Researcher: The target is bacilliredoxin SAR1441 from Staphylococcus aureus. The site spans a largely hydrophobic strand, a loop and an acidic helix.

Target sequence: MNAYDAYMKEIAQQMRGELTQNGFTSLETSEEVSEYMNQVNADDTTFVVINSTCGCAAGLARPAAVAVATQNEHRPTNTVTVFAGQDKEATATMREFIQQVPSSPSYALFKGRDLVYFMPREFIEGRDINDIAMDLKDAFDENCK

Starting nanobody: EVQLVESGGGLVQPGGSLRLSCAASGFTSSSNVFSWVRQAPGKGLEWIGRIFYSGNTNYNPSLESLVTISRDNSKNTLYLQMNSLRAEDTATYYCARERPAYVDPLSRMDYWGQGTTVTVSS

Folding the sequences together gives this model.
Amino acid sequence: MNAYDAYMKEIAQQMRGELTQNGFTSLETSEEVSEYMNQVNADDTTFVVINSTCGCAAGLARPAAVAVATQNEHRPTNTVTVFAGQDKEATATMREFIQQVPSSPSYALFKGRDLVYFMPREFIEGRDINDIAMDLKDAFDENCK
Amino acid sequence: EVQLVESGGGLVQPGGSLRLSCAASGFTSSSNVFSWVRQAPGKGLEWIGRIFYSGNTNYNPSLESLVTISRDNSKNTLYLQMNSLRAEDTATYYCARERPAYVDPLSRMDYWGQGTTVTVSS
Repeated sequence: MNAYDAYMKEIAQQMRGELTQNGFTSLETSEEVSEYMNQVNADDTTFVVINSTCGCAAGLARPAAVAVATQNEHRPTNTVTVFAGQDKEATATMREFIQQVPSSPSYALFKGRDLVYFMPREFIEGRDINDIAMDLKDAFDENCK
Repeated sequence: EVQLVESGGGLVQPGGSLRLSCAASGFTSSSNVFSWVRQAPGKGLEWIGRIFYSGNTNYNPSLESLVTISRDNSKNTLYLQMNSLRAEDTATYYCARERPAYVDPLSRMDYWGQGTTVTVSS
């Protein structure tokens, strides 16, 4: 591993920590994703953050996700994350479950194995963080009762 | 009170151009995503495209070469520019606020304008 790769891994660990320190499970291999998603119950809700190193993930996607996942009255059963660009195989496997055009950062919400909500990067980038949080709150209130 | 008000409709000759406007007001959210949708007489709703707060757009592939969507966030107004209009573009044109979801774009519209009518005829 060269010095650049070591540096990028350290930065990525800080960005994972923003989610994992707030109750998100980081799924970092294809096997971890498959095992996690295949064991959920039909009435469980799973909130997925597709993490990214980009500025809109840092300033918007991660903080909005953390705020809603930790403070909303109606919360998903499970909170997980995959890191686009860093954990490429895990991300690709999660995208097989999502079956939407690849987008990072992004949010997905499952009920059982069914995708019930997807917010692509275009609904995150350039927006007011409170509007993003409000959209997530509405998704949680609708699906996580 | 949430309002979306379309304007700029009217009679236009084939081959002509027209710009529609939609003034948005009363939303609690300030960084909304909006869509244009049309309904030709006796037909179902047809999604034209959407514009994100950033100014990025997505279009119905069948209409992409005919339309351009833009917005002025300082005026809370969005626009639909239509060119090379044909009789088949005769419709009522609506703007709508779009919420994120993976389902069909039309099912994501929670607030709708009253519509503005465009008639393309000689």

How do they meet?

Modeller: All structures and binding changes here are computed, not measured in a laboratory. Numbering is sequential along each chain, without an antibody scheme. In the binder's CDR1, S30 and S31 hydrogen-bond to target D131. F52 in CDR2 and P100 in CDR3 lie against target F123, while binder R99 forms a salt bridge with target D138. Each trial is compared with the best design so far, the incumbent.

Researcher: What does S29K+P100I do?

Modeller: It gives a large predicted loss. The original proline nestles among target Y117, M119, F123 and D135, and its ring may shape CDR3. The variant has no reliable placement, so neither substitution can be singled out.

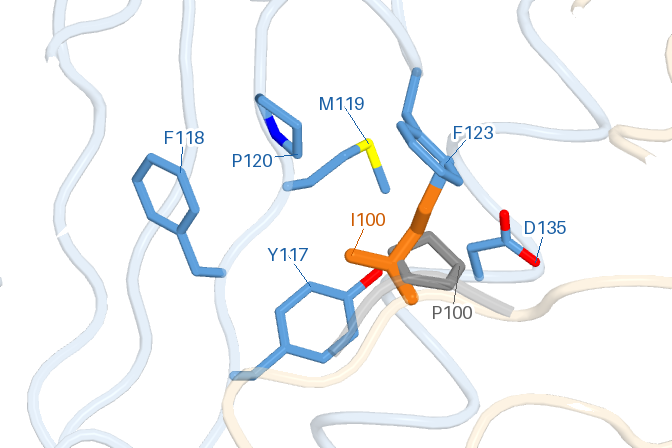
P100I near target Y117, M119 and F123, with the old side chain gray, the new orange and target residues blue. In every panel, a dashed line is a polar contact in that particular model; a bond that most other predictions lack is treated as absent in the text.

Researcher: And S29K+V33F, both in CDR1?

Modeller: Predicted affinity is about unchanged. As the binder shifts, F33 reaches target R127 as well as F123, but position 29 leaves target D131 and binder S31 loses its hydrogen bonds to R127. These changes may cancel.

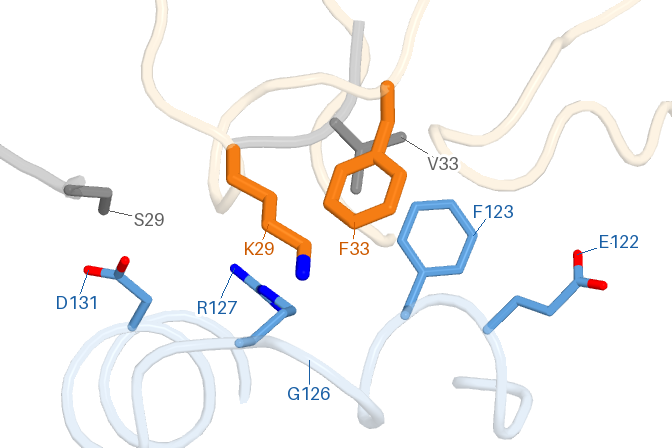
V33F and S29K near target F123, R127 and D131.

Researcher: What about S31N?

Modeller: The modelled interaction probably gets weaker. Serine hydrogen-bonds to target R127 and D131 through both backbone and side chain, whereas asparagine merely rests against them. The short hydroxyl may fit that network better.

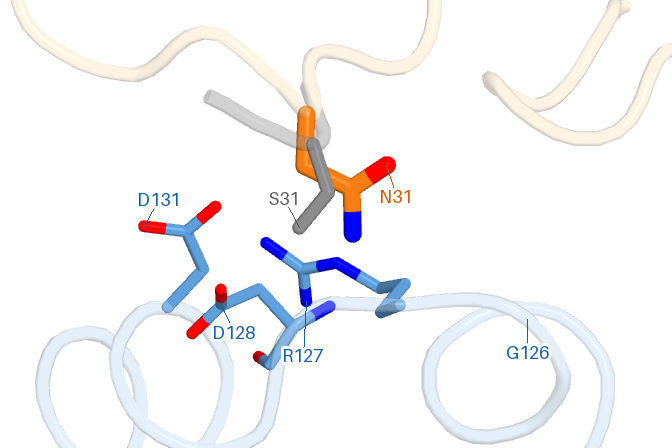
S31N beside target R127 and D131.

Researcher: How does Y53E+P100Y fare?

Modeller: It is computed to be strongly unfavorable, with no dependable pose. Binder Y53, in CDR2, originally only grazes target G126, while P100 sits centrally. Tyrosine might crowd that central spot, though the added acid could also matter.

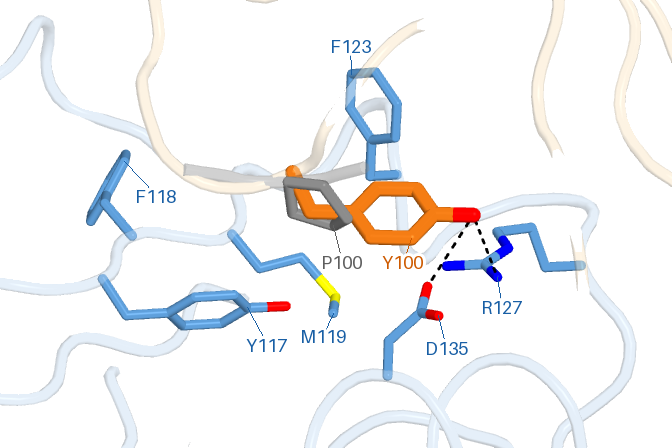
P100Y among target Y117, M119, F123 and D135.

Researcher: And S31D+R50I+R99K+Y102M?

Modeller: Predicted affinity decreases sharply, and the new contacts are uncertain. Aspartate would put negative charge beside target D131, and the arginine paired with target D138 is replaced. Either could hurt, but the four effects are inseparable.

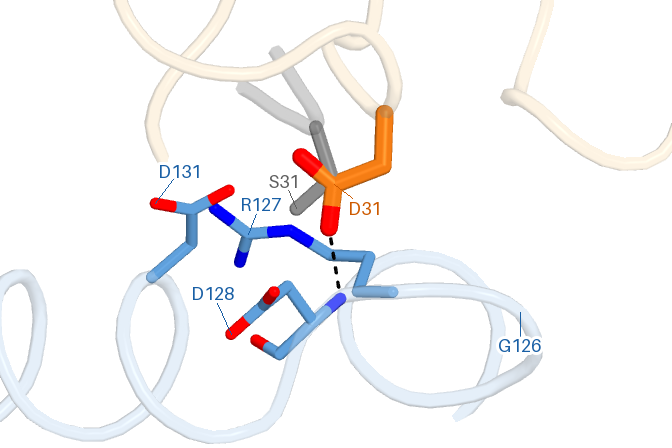
S31D near target R127, D128 and D131.

Researcher: What happens with S29K+S31W+V33I+P100K?

Modeller: It is predicted to destabilize the complex greatly, and no clear arrangement emerges. Plausible causes include a bulky ring replacing the serine bonded to target D131, and a charge beside hydrophobic target M119 and F123.

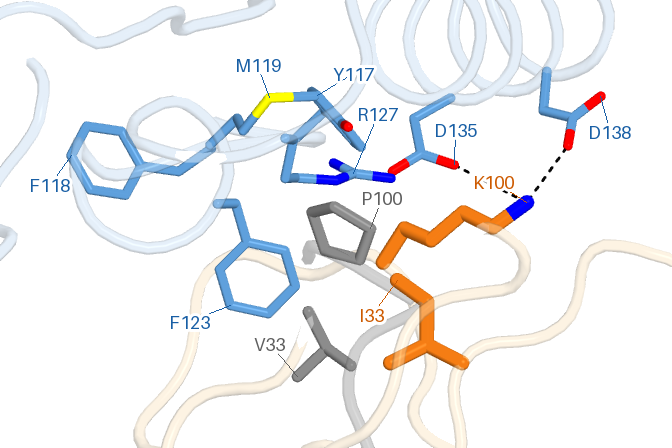
P100K and V33I near target M119, F123 and D135.

Researcher: And S31N+P100A+Y102G+S107Q?

Modeller: That is a predicted loss, without a trustworthy pose. Binder S107 has no steady partner to lose, but alanine and glycine strip away CDR3 surface that covers the target strand, which may contribute.

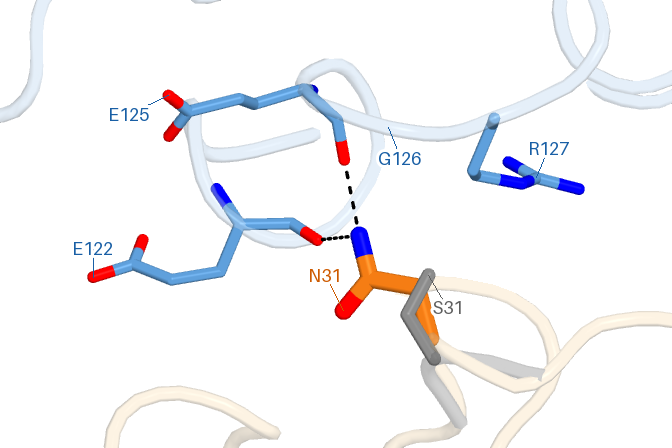
S31N near target E122, G126 and R127, with the old binder laid onto the new pose.

Researcher: What does Y102P do by itself?

Modeller: The modelled interaction gets weaker. Tyrosine touches target Q100, L115 and V116; proline trades Q100 for target Y117. Since it still meets the strand, the cost may lie in lost aromatic surface or a constrained backbone.

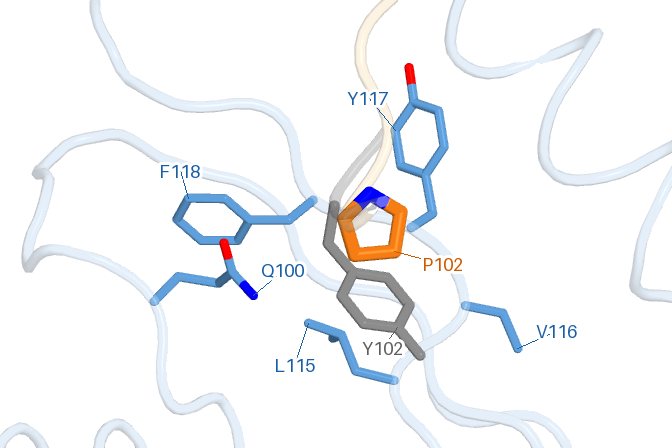
Y102P near target Q100, L115, V116 and Y117.

Researcher: And Y53S?

Modeller: It is computed to be roughly neutral. Serine gains a hydrogen bond to target D131, but the binder moves, and its S30 and S31 lose backbone bonds to target D131 and R127, respectively. The starting design remains the incumbent.

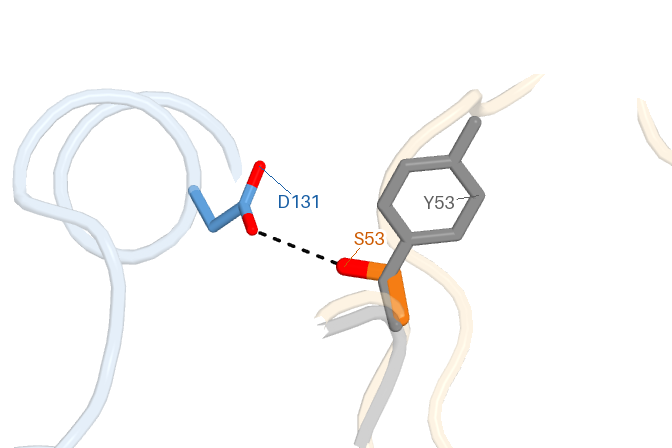
Y53S near target D131, with the old binder laid onto the new pose.

Researcher: What about S29H?

Modeller: Predicted affinity increases, making this the incumbent. Serine touches only target D131, whereas histidine also reaches M134 and hydrogen-bonds to D135. Binder T28 now meets M134 too. A longer hydrogen-bond donor seems to suit this acidic helix.

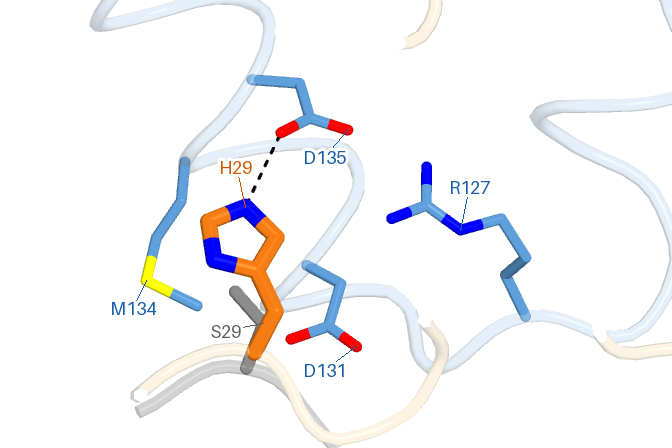
S29H beside target D131, M134 and D135.

Researcher: How does F52L fare on that background?

Modeller: It brings a large predicted loss. Phenylalanine lies against target E122 and F123, and with leucine the binder cannot be placed reliably. The aromatic contact may be important in this particular design.

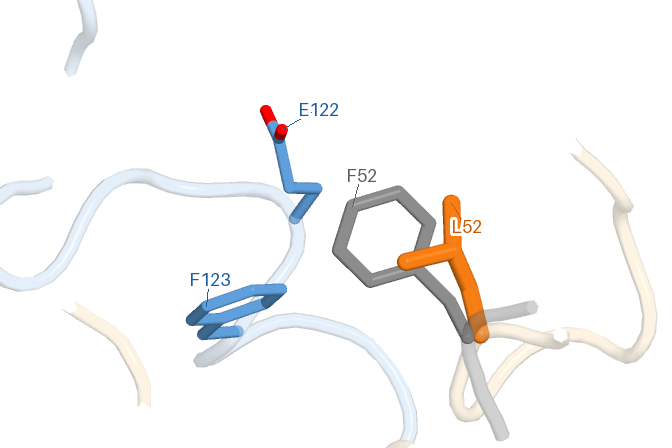
F52L beside target E122 and F123.

Researcher: And S30A?

Modeller: The modelled interaction is about as strong, so the incumbent stays. Alanine loses the side-chain hydrogen bond to target D131 but keeps the backbone one, and binder A101 gains a backbone bond with target F118. The hydroxyl appears dispensable here.

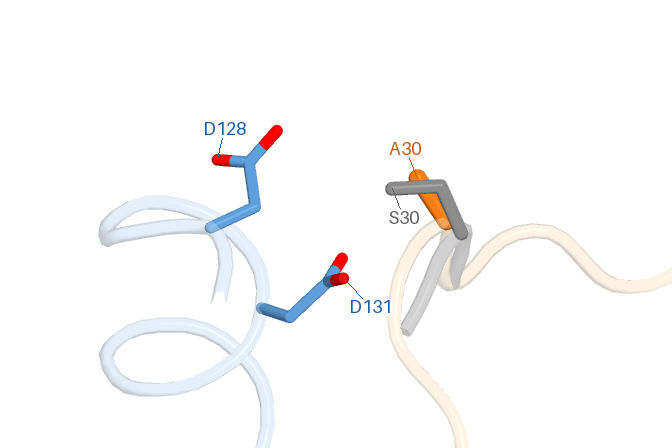
S30A near target D128 and D131.

Researcher: What does H29K do?

Modeller: Predicted affinity decreases steeply. Histidine's contacts with target D131, M134 and D135 give way to an uncertain pose. Lysine ought to complement those acids, so charge does not explain this result.

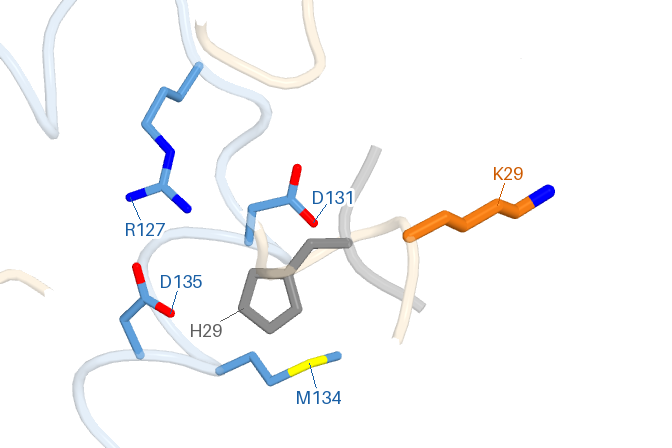
H29K near target R127, D131, M134 and D135.

Researcher: And H29K+F52L+P100I+S107R?

Modeller: This is predicted to stabilize the complex, and all four are carried forward. In a shifted pose, K29 forms a salt bridge with target D135, despite positive target R127 nearby. L52 retains target E122 and F123, while I100 touches only F123. In CDR3, R107 newly pairs with target E142 and hydrogen-bonds to N143.

H29K and F52L each give large predicted losses alone, so context matters. The shift may accommodate them, but no single substitution can take the credit.

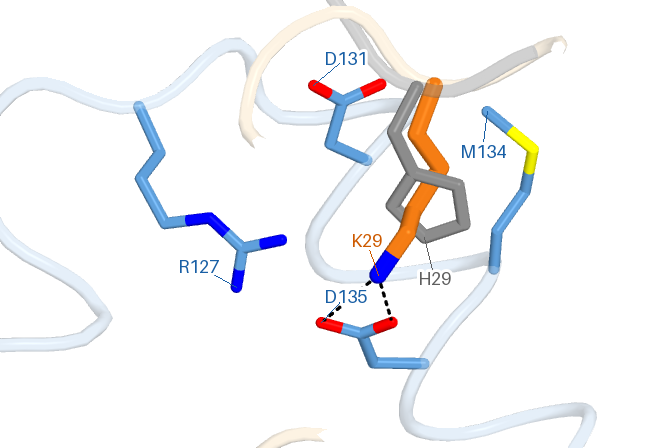
H29K near target R127, D131, M134 and D135.

Researcher: What about the reversal, K29H?

Modeller: Predicted affinity hardly moves, and K29 stays. Histidine replaces the salt bridge to target D135 with a hydrogen bond, apparently an adequate exchange here, even though binder R99 loses its bridge to target D138.

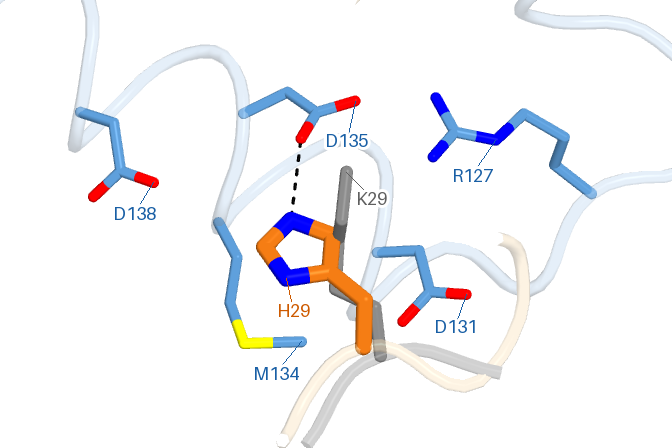
K29H near target D131, M134, D135 and D138.

Researcher: And N56T+A101G?

Modeller: The pair is computed to be favorable and joins the incumbent. Position 56, in CDR2, goes from brushing target E122 to having no stable partner. G101 gives up alanine's packing with target Y117 and M119 but keeps the backbone bond to F118, while neighbouring I100 gains a backbone bond to Y117 and contact with M119. Glycine may let CDR3 settle along the strand, though its effect is not isolated.

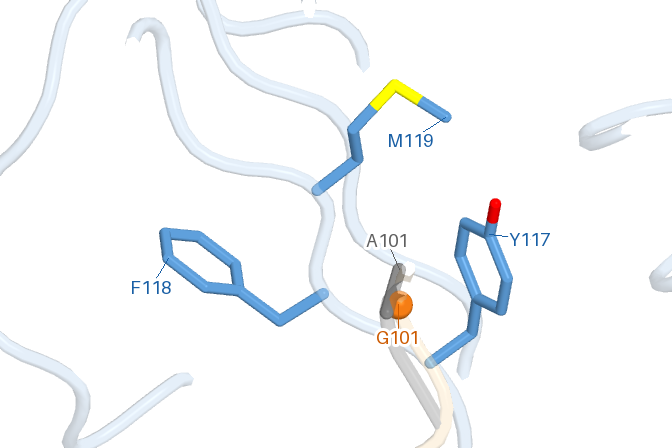
A101G beside target Y117, F118 and M119.

Researcher: How does K29H fare in this setting?

Modeller: It is a predicted loss, so lysine remains. Again the bridge to target D135 becomes a hydrogen bond, and binder R99 loses its bridge to target D138. This time binder Y102 also loses a hydrogen bond to D138 while gaining one to target E142. A looser hold on D138 might explain the difference.

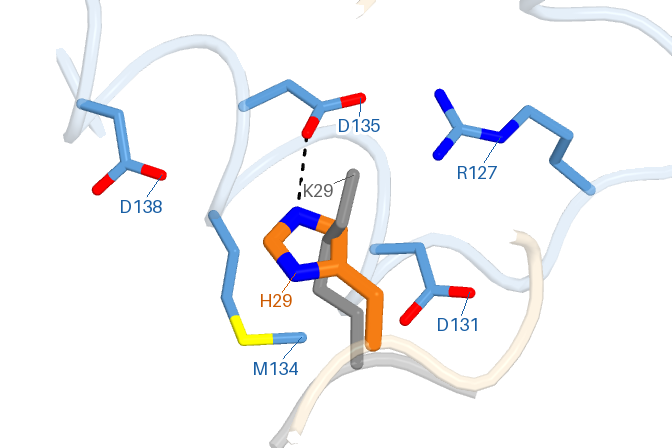
K29H near target D131, M134, D135 and D138.

Researcher: And Y102W?

Modeller: The modelled interaction gets stronger, and tryptophan is kept. Like tyrosine, it touches target Y117 and E142 and hydrogen-bonds to the D138 side chain. It loses the bond to that residue's backbone but spreads across target D138, A139 and N143. The larger ring probably covers the surface between strand and helix more fully.

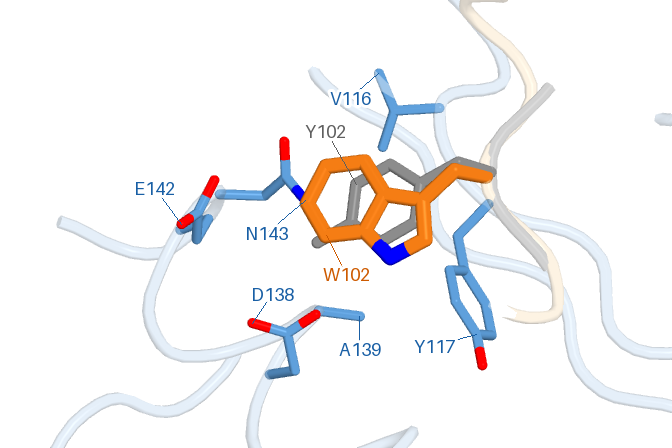
Y102W among target Y117, D138, A139, E142 and N143.

Researcher: Which design is best overall?

Modeller: The one carrying S29K+F52L+N56T+P100I+A101G+Y102W+S107R, a large predicted gain over the start, with a confidently modelled interface.

Its sequence: EVQLVESGGGLVQPGGSLRLSCAASGFTKSSNVFSWVRQAPGKGLEWIGRILYSGTTNYNPSLESLVTISRDNSKNTLYLQMNSLRAEDTATYYCARERIGWVDPLRRMDYWGQGTTVTVSS

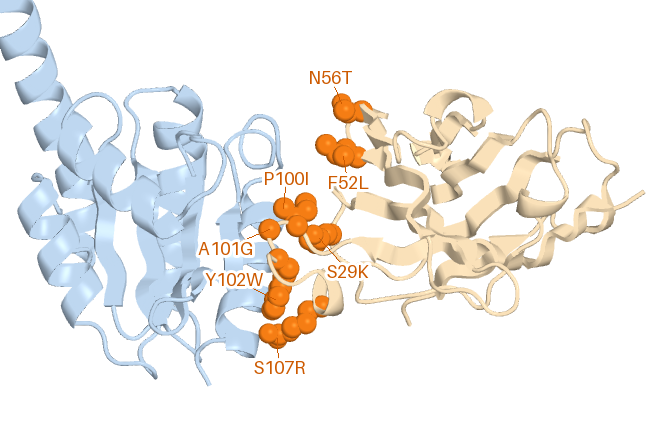
The whole final complex, target pale blue and binder pale orange, with side chains that differ from the start as orange spheres.

Researcher: What does this target want from a binder?

Modeller: Along the acidic helix, the predictions favor hydrogen-bond donors and positive charges: binder S31 and the backbone of position 30 at target D131, lysine or histidine at position 29, depending on context, at target D135, and binder R99 and R107 around target D138 and E142.

They also favor hydrophobic side chains around target F123, supplied by binder L52, Y53 and I100. Binder G101 and V103 pair their backbones with target F118 and V116, and a large aromatic at position 102 spans strand and helix.

They argue against shrinking position 102 and probably against replacing S31. Lysine, tyrosine and alanine at position 100 appear only in unfavorable combinations, so they deserve caution. Avoid assuming that a result at position 29 or 52 transfers between designs, since the predicted preference depends on the other substitutions present.